# Designing a nanobody against a Sphingomonas DUF4170 protein

An oily protein surface poses a problem of fit: nonpolar side chains shed water readily, but a partner must match their shape and accommodate the polar groups around them. The site on this target, a DUF4170 domain-containing protein from Sphingomonas, mixed leucines, valines and phenylalanines with charged loops. Every structure and outcome described here was computed from models of the interface, not measured.

Target sequence: MSKMHLVFGGRVSDPQTLDFVDLKEVDLVGLFPDYESAEKAWRAAAQRTVDDAEMKYVVVPLHRLLEPELK

Starting nanobody: QVQLQESGGGLVQAGGSLRLSCAASGTDSILLIYGWYRQAPGKERELVAGILSPRITLYADSVKGRFTISRDNAKNTVYLQMNSLKPEDTAVYYCAVGDILSLLRGGSYLYWGQGTQVTVSS

Backbone model:
Amino acid sequence: MSKMHLVFGGRVSDPQTLDFVDLKEVDLVGLFPDYESAEKAWRAAAQRTVDDAEMKYVVVPLHRLLEPELK
Amino acid sequence: QVQLQESGGGLVQAGGSLRLSCAASGTDSILLIYGWYRQAPGKERELVAGILSPRITLYADSVKGRFTISRDNAKNTVYLQMNSLKPEDTAVYYCAVGDILSLLRGGSYLYWGQGTQVTVSS
């Protein structure tokens, strides 16, 4: 079973945190079926913004959403 | 308090079509991901399709070209159009929504519908 990952980023108020300044301006990079493809996309996005210390990109492991409660 | 209401399941012959709907209420978040999952008897629940925006969608390989996920923001409703149905598509289909910022903050972030049965006869 593929593990879904989200990659997104945006401007943060502090590089040590995930306090995004404006949620309407976040960059939604994509949804990916495994960590390998998500990491590749994350690395590309981070490289594109390497000169902007206030831009932060993250990988969100949504795969835990695949464990439904049985009825 | 997010609530999800699924509809559109039923019995259909192989080759037929069904359209599932999932109406969502109780959220103001803008970083929401919707998904359709399915679970057949004796199998693990699997992701069928996901949507974050009209340009950011994901499909399981087994449904690509046959299923289409879409979202109507004005109605807060997510759809799964299922064409060229096969008996192996038989499952309970679940709508889910994830609040991505709640996930990052360590809070409750995932909400599920109750499921709708899809049965495809040969």

Numbering runs sequentially along each chain, not by an antibody scheme. CDR1, CDR2 and CDR3 are the nanobody's binding loops. Each step edited the template, meaning the best design so far.

## Step 1

Changing isoleucine 100 to valine, leucine 103 to threonine and leucine 110 to tyrosine, all in CDR3, left predicted affinity about the same. The shorter Val100 still touched target Leu6 and Phe8 but lost Val60, which Thr103 now contacted. Tyr110 reached target Leu66 as well as Leu65. These small exchanges may have cancelled out, and the template stayed.

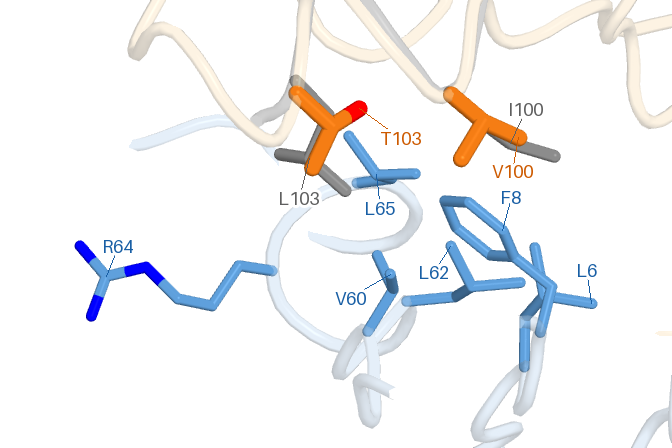
Isoleucine 100 to valine and leucine 103 to threonine near target Leu6, Phe8 and Val60, with old side chains gray, new ones orange and target residues blue. These views use one predicted model apiece and draw its polar contacts as dashes; the discussion ignores those that don't recur across predictions.

## Step 2

Isoleucine 33 to valine (CDR1), leucine 52 to tyrosine (CDR2) and leucine 101 to isoleucine (CDR3) ranked level with the template, which was retained. Val33 kept target Leu62 and traded Leu31 for Leu65 and Leu66. Tyr52 moved from the target's strand residues Leu6 and Leu28 to helical Leu62 and Leu66, while Ile101 added Phe20 to its contact with Leu23. The nonpolar packing was mostly redistributed.

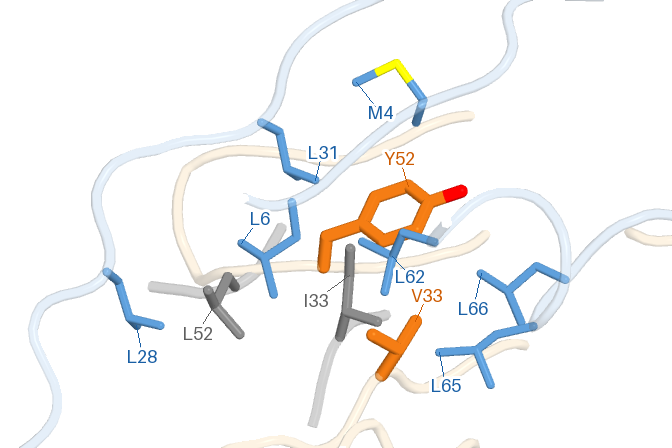
Isoleucine 33 to valine and leucine 52 to tyrosine, with target Leu6, Leu28, Leu62 and Leu66.

## Step 3

Isoleucine 51 to phenylalanine (CDR2) with leucine 110 to asparagine made little difference to predicted binding and was not kept. Neither side chain at 51 had a lasting target contact. Asn110 gave up packing against target Leu65 for hydrogen bonds to the backbone of Leu65 and Glu67, apparently an even trade.

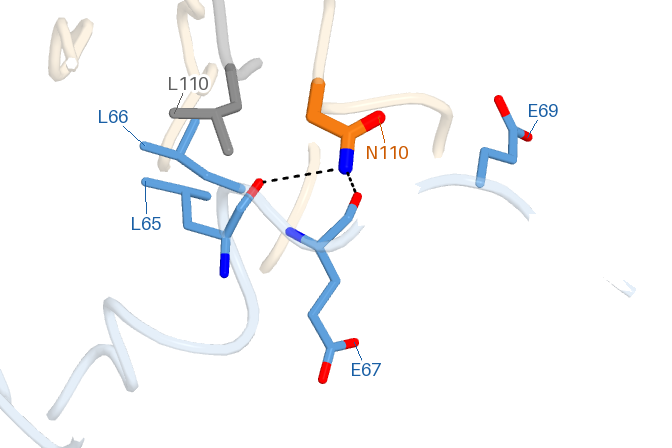
Leucine 110 to asparagine beside target Leu65 and Glu67.

## Step 4

Serine 29 to aspartate (CDR1) and leucine 110 to arginine were predicted to boost binding greatly, and both entered the template. Arg110 hydrogen-bonded to the backbone of target Leu65 and Glu67 while still lying against Leu65. Arginine's hydrocarbon stem and polar tip could thus combine what leucine and asparagine had done separately. Binder Ile100 also gained target Leu65. Position 29 had no steady contact before or after, making Arg110 the likelier cause, though it was not tested alone.

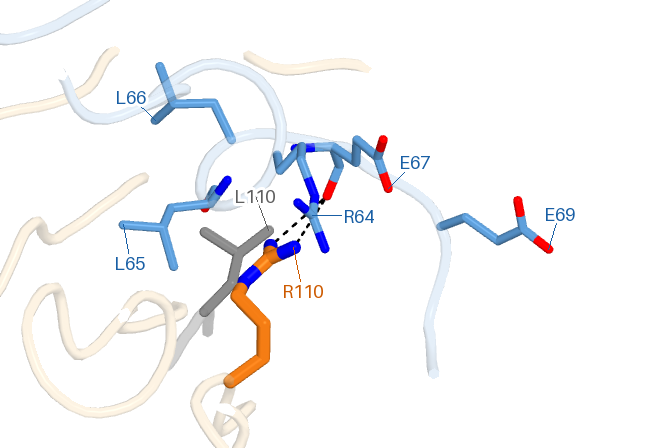
Leucine 110 to arginine alongside target Leu65, Leu66 and Glu67.

## Step 5

With leucine 52 to phenylalanine, serine 53 to alanine (CDR2) and leucine 101 to glycine, predicted affinity was lower, so the template stood. Phe52 touched target Leu28 in addition to Leu6, and Ala53 lost only a faint contact with Leu28. Glycine, having no side chain, abandoned target Phe20 and Leu23, and binder Arg105 lost its hydrogen bond to the target's Leu18 backbone. A loosened CDR3 was a plausible explanation.

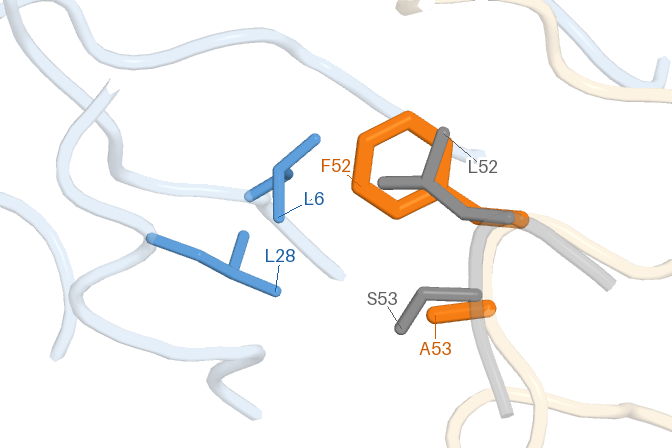
Leucine 52 to phenylalanine and serine 53 to alanine near target Leu6 and Leu28.

## Step 6

Serine 53 to glycine, glycine 98 to alanine, arginine 105 to lysine and arginine 110 to proline ranked far lower and were discarded. No reliable binding arrangement emerged, so new contacts could not be read. In the template, Arg105 bonded to the target's Leu18 backbone and formed a salt bridge with Asp19. Lysine offers fewer hydrogen-bond donors, and proline could not reproduce Arg110's backbone bonds, but the cause remained uncertain.

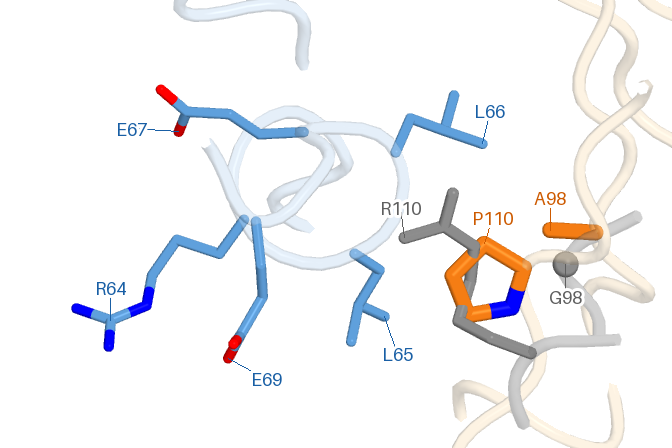
Arginine 110 to proline and glycine 98 to alanine, with target Leu65 and Glu67.

## Step 7

Aspartate 28 to isoleucine (CDR1), isoleucine 33 to leucine, aspartate 99 to serine (CDR3) and arginine 110 to leucine underperformed badly in silico and were dropped. Position 28 stayed off the interface, Leu33 kept target Leu62, Leu65 and Leu66, and position 99 still only brushed Leu65. The clearest loss was at 110, where leucine made no backbone bonds and merely grazed target Leu65 and Pro68. A new bond from binder Tyr37 to the Leu65 backbone evidently did not compensate.

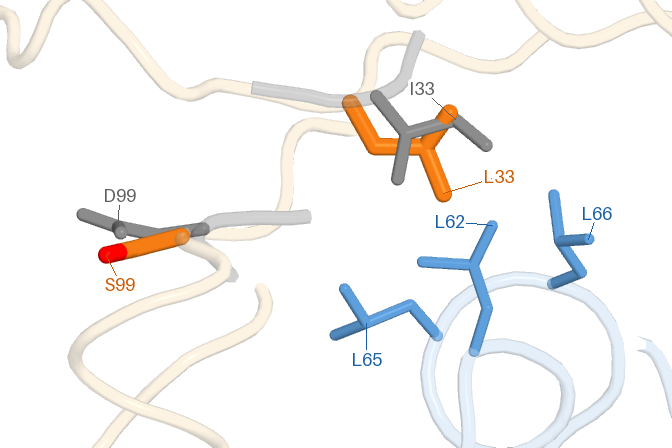
Isoleucine 33 to leucine and aspartate 99 to serine near target Leu62, Leu65 and Leu66.

## Step 8

Aspartate 99 to glycine, isoleucine 100 to leucine, leucine 101 to tryptophan and leucine 103 to threonine were predicted to diminish binding sharply. The complex could not be modelled with confidence, and the template remained. Its Ile100 had touched target Phe8, Val60, Leu62 and Leu65, its Leu101 Phe20 and Leu23, and its Leu103 Pro61 and Leu65. Reshaping all these side chains at once may have spoiled the loop's fit.

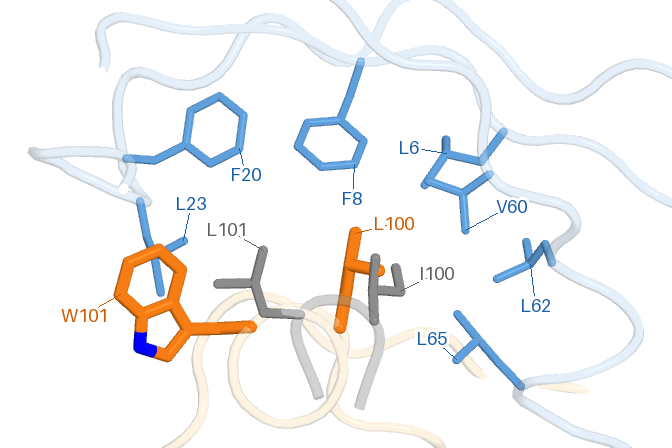
Isoleucine 100 to leucine and leucine 101 to tryptophan, with target Phe8, Phe20, Leu23 and Val60.

## Step 9

After isoleucine 33 to valine, leucine 101 to methionine, tyrosine 109 to serine (CDR3) and arginine 110 to serine, the design was predicted to bind much worse and was set aside. The nanobody shifted on the target. Val33 lost target Leu65 and Leu66, Met101 lost Phe20, and Ser109 only skimmed Leu65. Ser110 kept the backbone bond to target Leu65 but not Glu67, perhaps for lack of reach. Binder Tyr37 also lost its hold on the target's Leu66 backbone and Pro68.

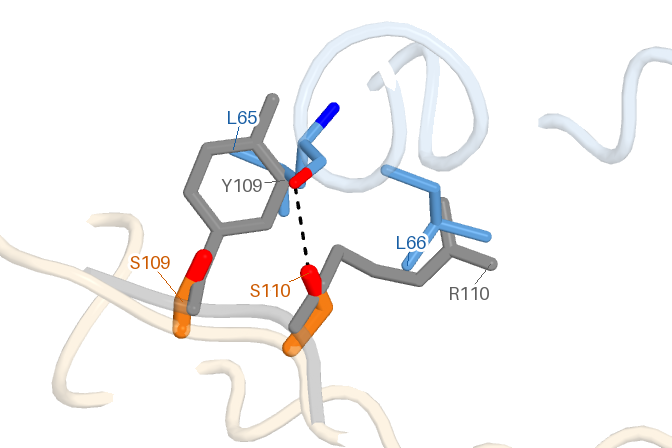
Arginine 110 to serine and tyrosine 109 to serine near target Leu65 and Leu66, with the old binder laid onto the new pose.

## Step 10

Isoleucine 30 to arginine (CDR1), aspartate 99 to serine and tyrosine 109 to glutamate outperformed the template in silico and were carried forward. The edited residues' contacts did not explain this: Arg30 largely withdrew from target Leu23 and Lys24, Glu109 loosened from Leu65, and position 99 remained marginal. The benefit may have been indirect. Binder Leu31 gained target Val26, binder Tyr37 bonded to the Leu65 backbone, and binder Ile100 exchanged Val60 and Leu65 for Leu6.

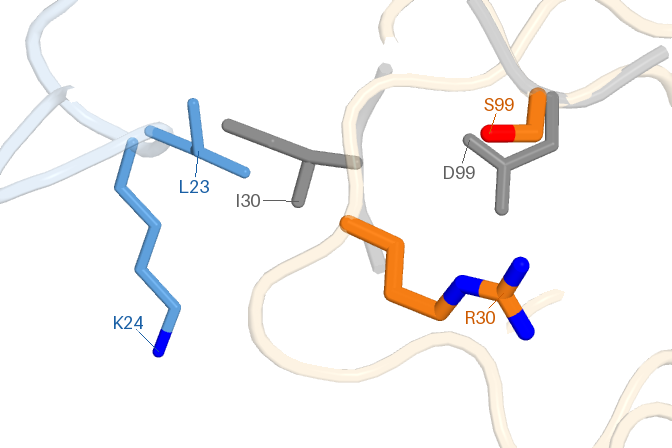
Isoleucine 30 to arginine and aspartate 99 to serine, with target Leu23 and Lys24.

## Step 11

Predicted affinity was far lower with leucine 52 to phenylalanine, leucine 101 to valine and leucine 103 to tryptophan, and none was kept. Phe52 retained target Leu6 and Leu28. Val101, however, no longer reached target Phe8, Phe20 or Leu23, and the bulky Trp103 kept Val60, Pro61 and Leu65 but lost Leu62. As in step 5, shortening residue 101 emptied a nonpolar patch, which probably contributed.

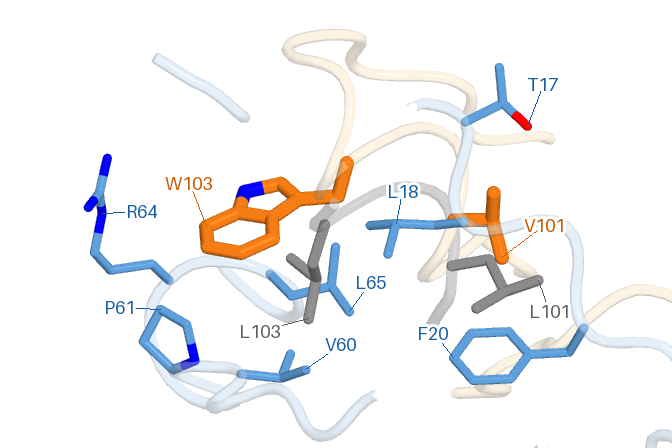
Leucine 103 to tryptophan and leucine 101 to valine near target Phe20, Val60, Pro61 and Leu65.

## Step 12

Isoleucine 100 to glutamine together with leucine 104 to aspartate (CDR3) ranked far below the template, which stayed. No dependable placement was found for the variant. Ile100 had rested against target Leu6, Phe8 and Leu62, and Leu104 against Val58 and Val60. Burying an amide or a carboxylate there would strip away its water without offering polar partners, a likely reason for the drop.

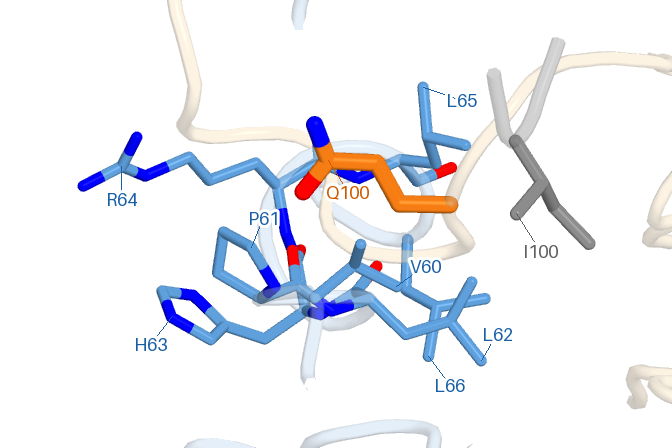
Isoleucine 100 to glutamine near target Val60, Leu62 and Leu65, with the variant laid onto the earlier design's pose.

## Step 13

Serine 99 to threonine, leucine 104 to methionine and serine 108 to arginine (CDR3) left the ranking essentially unchanged and were not adopted. Thr99 remained peripheral, and Met104 swapped target Val58 and Val60 for Leu18 and Phe20. Arg108 formed a salt bridge with target Glu67 and bonded to the Arg64 backbone, but also lay near Arg64's positive charge. That repulsion, and binder Arg110's lost bond to the target's Glu69 backbone, may have offset the gains.

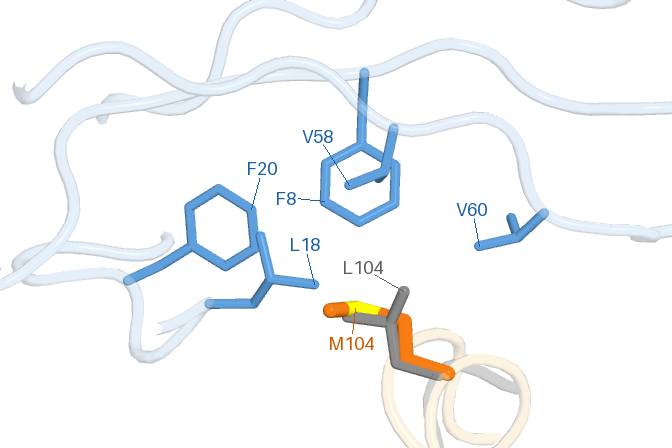
Leucine 104 to methionine among target Leu18, Phe20, Val58 and Val60.

## Step 14

The pairing of isoleucine 100 to proline and glutamate 109 to isoleucine was predicted to bind far worse, leaving the template in place. Pro100 kept target Leu6 and Leu62 but lost Phe8, while Ile109 touched Leu65 as faintly as glutamate had. Binder Leu31 also lost target Val26, and binder Leu103 lost Leu62. Proline restricts the backbone, so it may have disturbed packing beyond its own position.

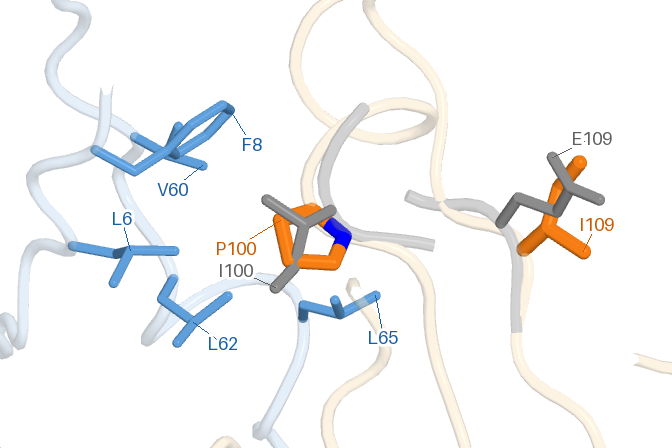
Isoleucine 100 to proline and glutamate 109 to isoleucine, with target Leu6, Phe8, Leu62 and Leu65.

## Step 15

Threonine 57 to isoleucine (CDR2), leucine 104 to alanine, glycine 107 to histidine (CDR3) and serine 108 to isoleucine ranked higher and became the new template. Serine had only grazed the target, whereas Ile108 packed against Arg64, Leu65 and Leu70, without the charge introduced in step 13. The small Ala104 left target Val58 and Val60 for Phe8, and binder Arg105 regained its links to Leu18 and Asp19. Positions 57 and 107 made no stable contact. A better-seated CDR3 seemed likely, although no edit was isolated.

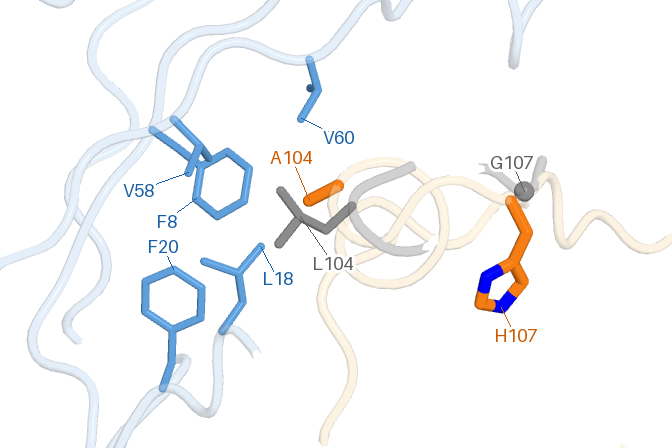
Leucine 104 to alanine and glycine 107 to histidine, with target Phe8, Val58 and Val60.

## Step 16

Leucine 31 to alanine (CDR1), isoleucine 100 to leucine and leucine 103 to threonine underperformed by a wide margin in silico and were rejected. Ala31 lost target Phe8 and Val26, Thr103 lost Pro61 and Leu62, and Leu100 kept Leu6 and Phe8. Threonine 103 had been tolerated in step 1, when the leucine it replaced was hardly engaged. Here the lost packing seemed to outweigh a new salt bridge between binder Asp29 and target Lys24.

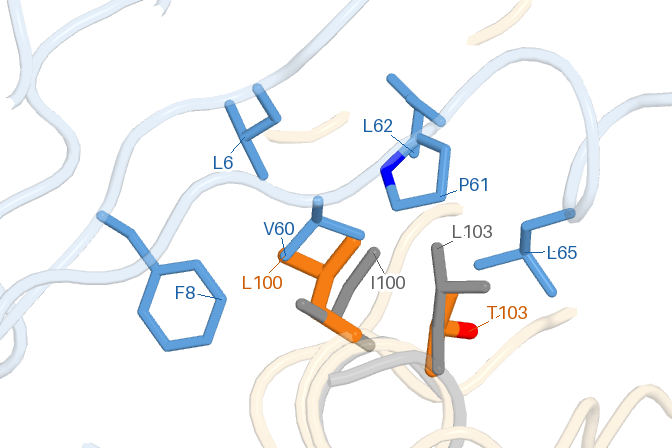
Leucine 103 to threonine and isoleucine 100 to leucine near target Phe8, Val60, Pro61 and Leu62.

## Step 17

Leucine 52 to isoleucine, arginine 55 to glutamine (CDR2) and serine 99 to methionine were predicted to diminish binding severely and were not kept. The modelled placement was unreliable. Leu52 had covered target Leu6 and Leu28, whereas Arg55 and Ser99 had little or no contact. Altered branching at 52 or extra bulk at 99 might have interfered, but the contacts did not settle the matter.

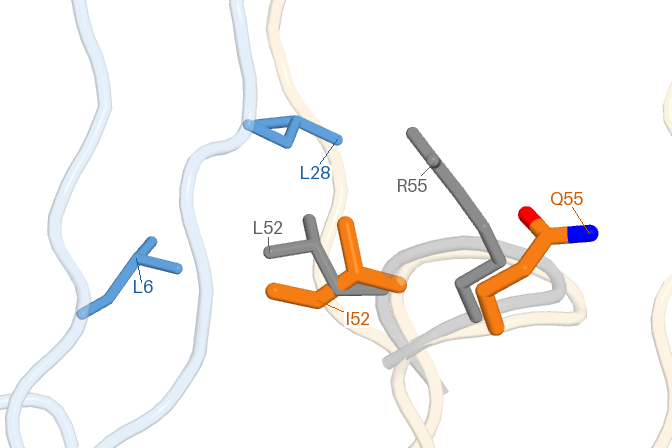
Leucine 52 to isoleucine and arginine 55 to glutamine near target Leu6 and Leu28, with the variant laid onto the earlier design's pose.

## The final design and what the target favored

The best design combined the edits of steps 4, 10 and 15. It ranked far higher than the starting nanobody, and its interface was modelled with confidence.

Final nanobody: QVQLQESGGGLVQAGGSLRLSCAASGTDDRLLIYGWYRQAPGKERELVAGILSPRIILYADSVKGRFTISRDNAKNTVYLQMNSLKPEDTAVYYCAVGSILSLARGHIERYWGQGTQVTVSS

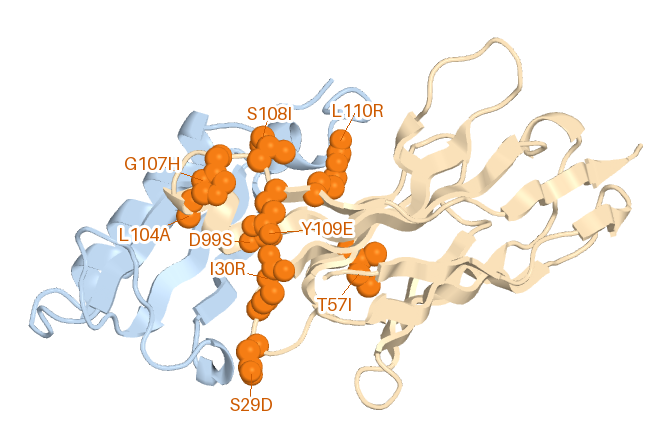
The final complex, with the target pale blue, the binder pale orange and side chains that differ from the start as orange spheres.

The predictions favored a nonpolar core of mid-sized side chains. Binder Leu31, Ile100 and Leu101 surrounded target Phe8, while binder Leu52, Ile56 and Leu58 covered the target's strand leucines. Binder Ile33, Leu103 and Ile108, with framework Tyr37 and Leu47, held the target's helix from Leu62 to Leu66. Position 104 accepted nonpolar residues as small as alanine.

At the rim, the favored designs carried arginines with polar partners. Binder Arg110 both packed against the target and bonded to its backbone at Leu65 and Glu67, and binder Arg105 engaged target Thr17, Leu18 and Asp19.

The predictions argued against shrinking binder residue 31 or 101, placing glutamine or proline at 100, putting negative charge at 104, reshaping a well-packed Leu103, or giving up Arg110. Because edits always came in groups, these preferences remain inferences.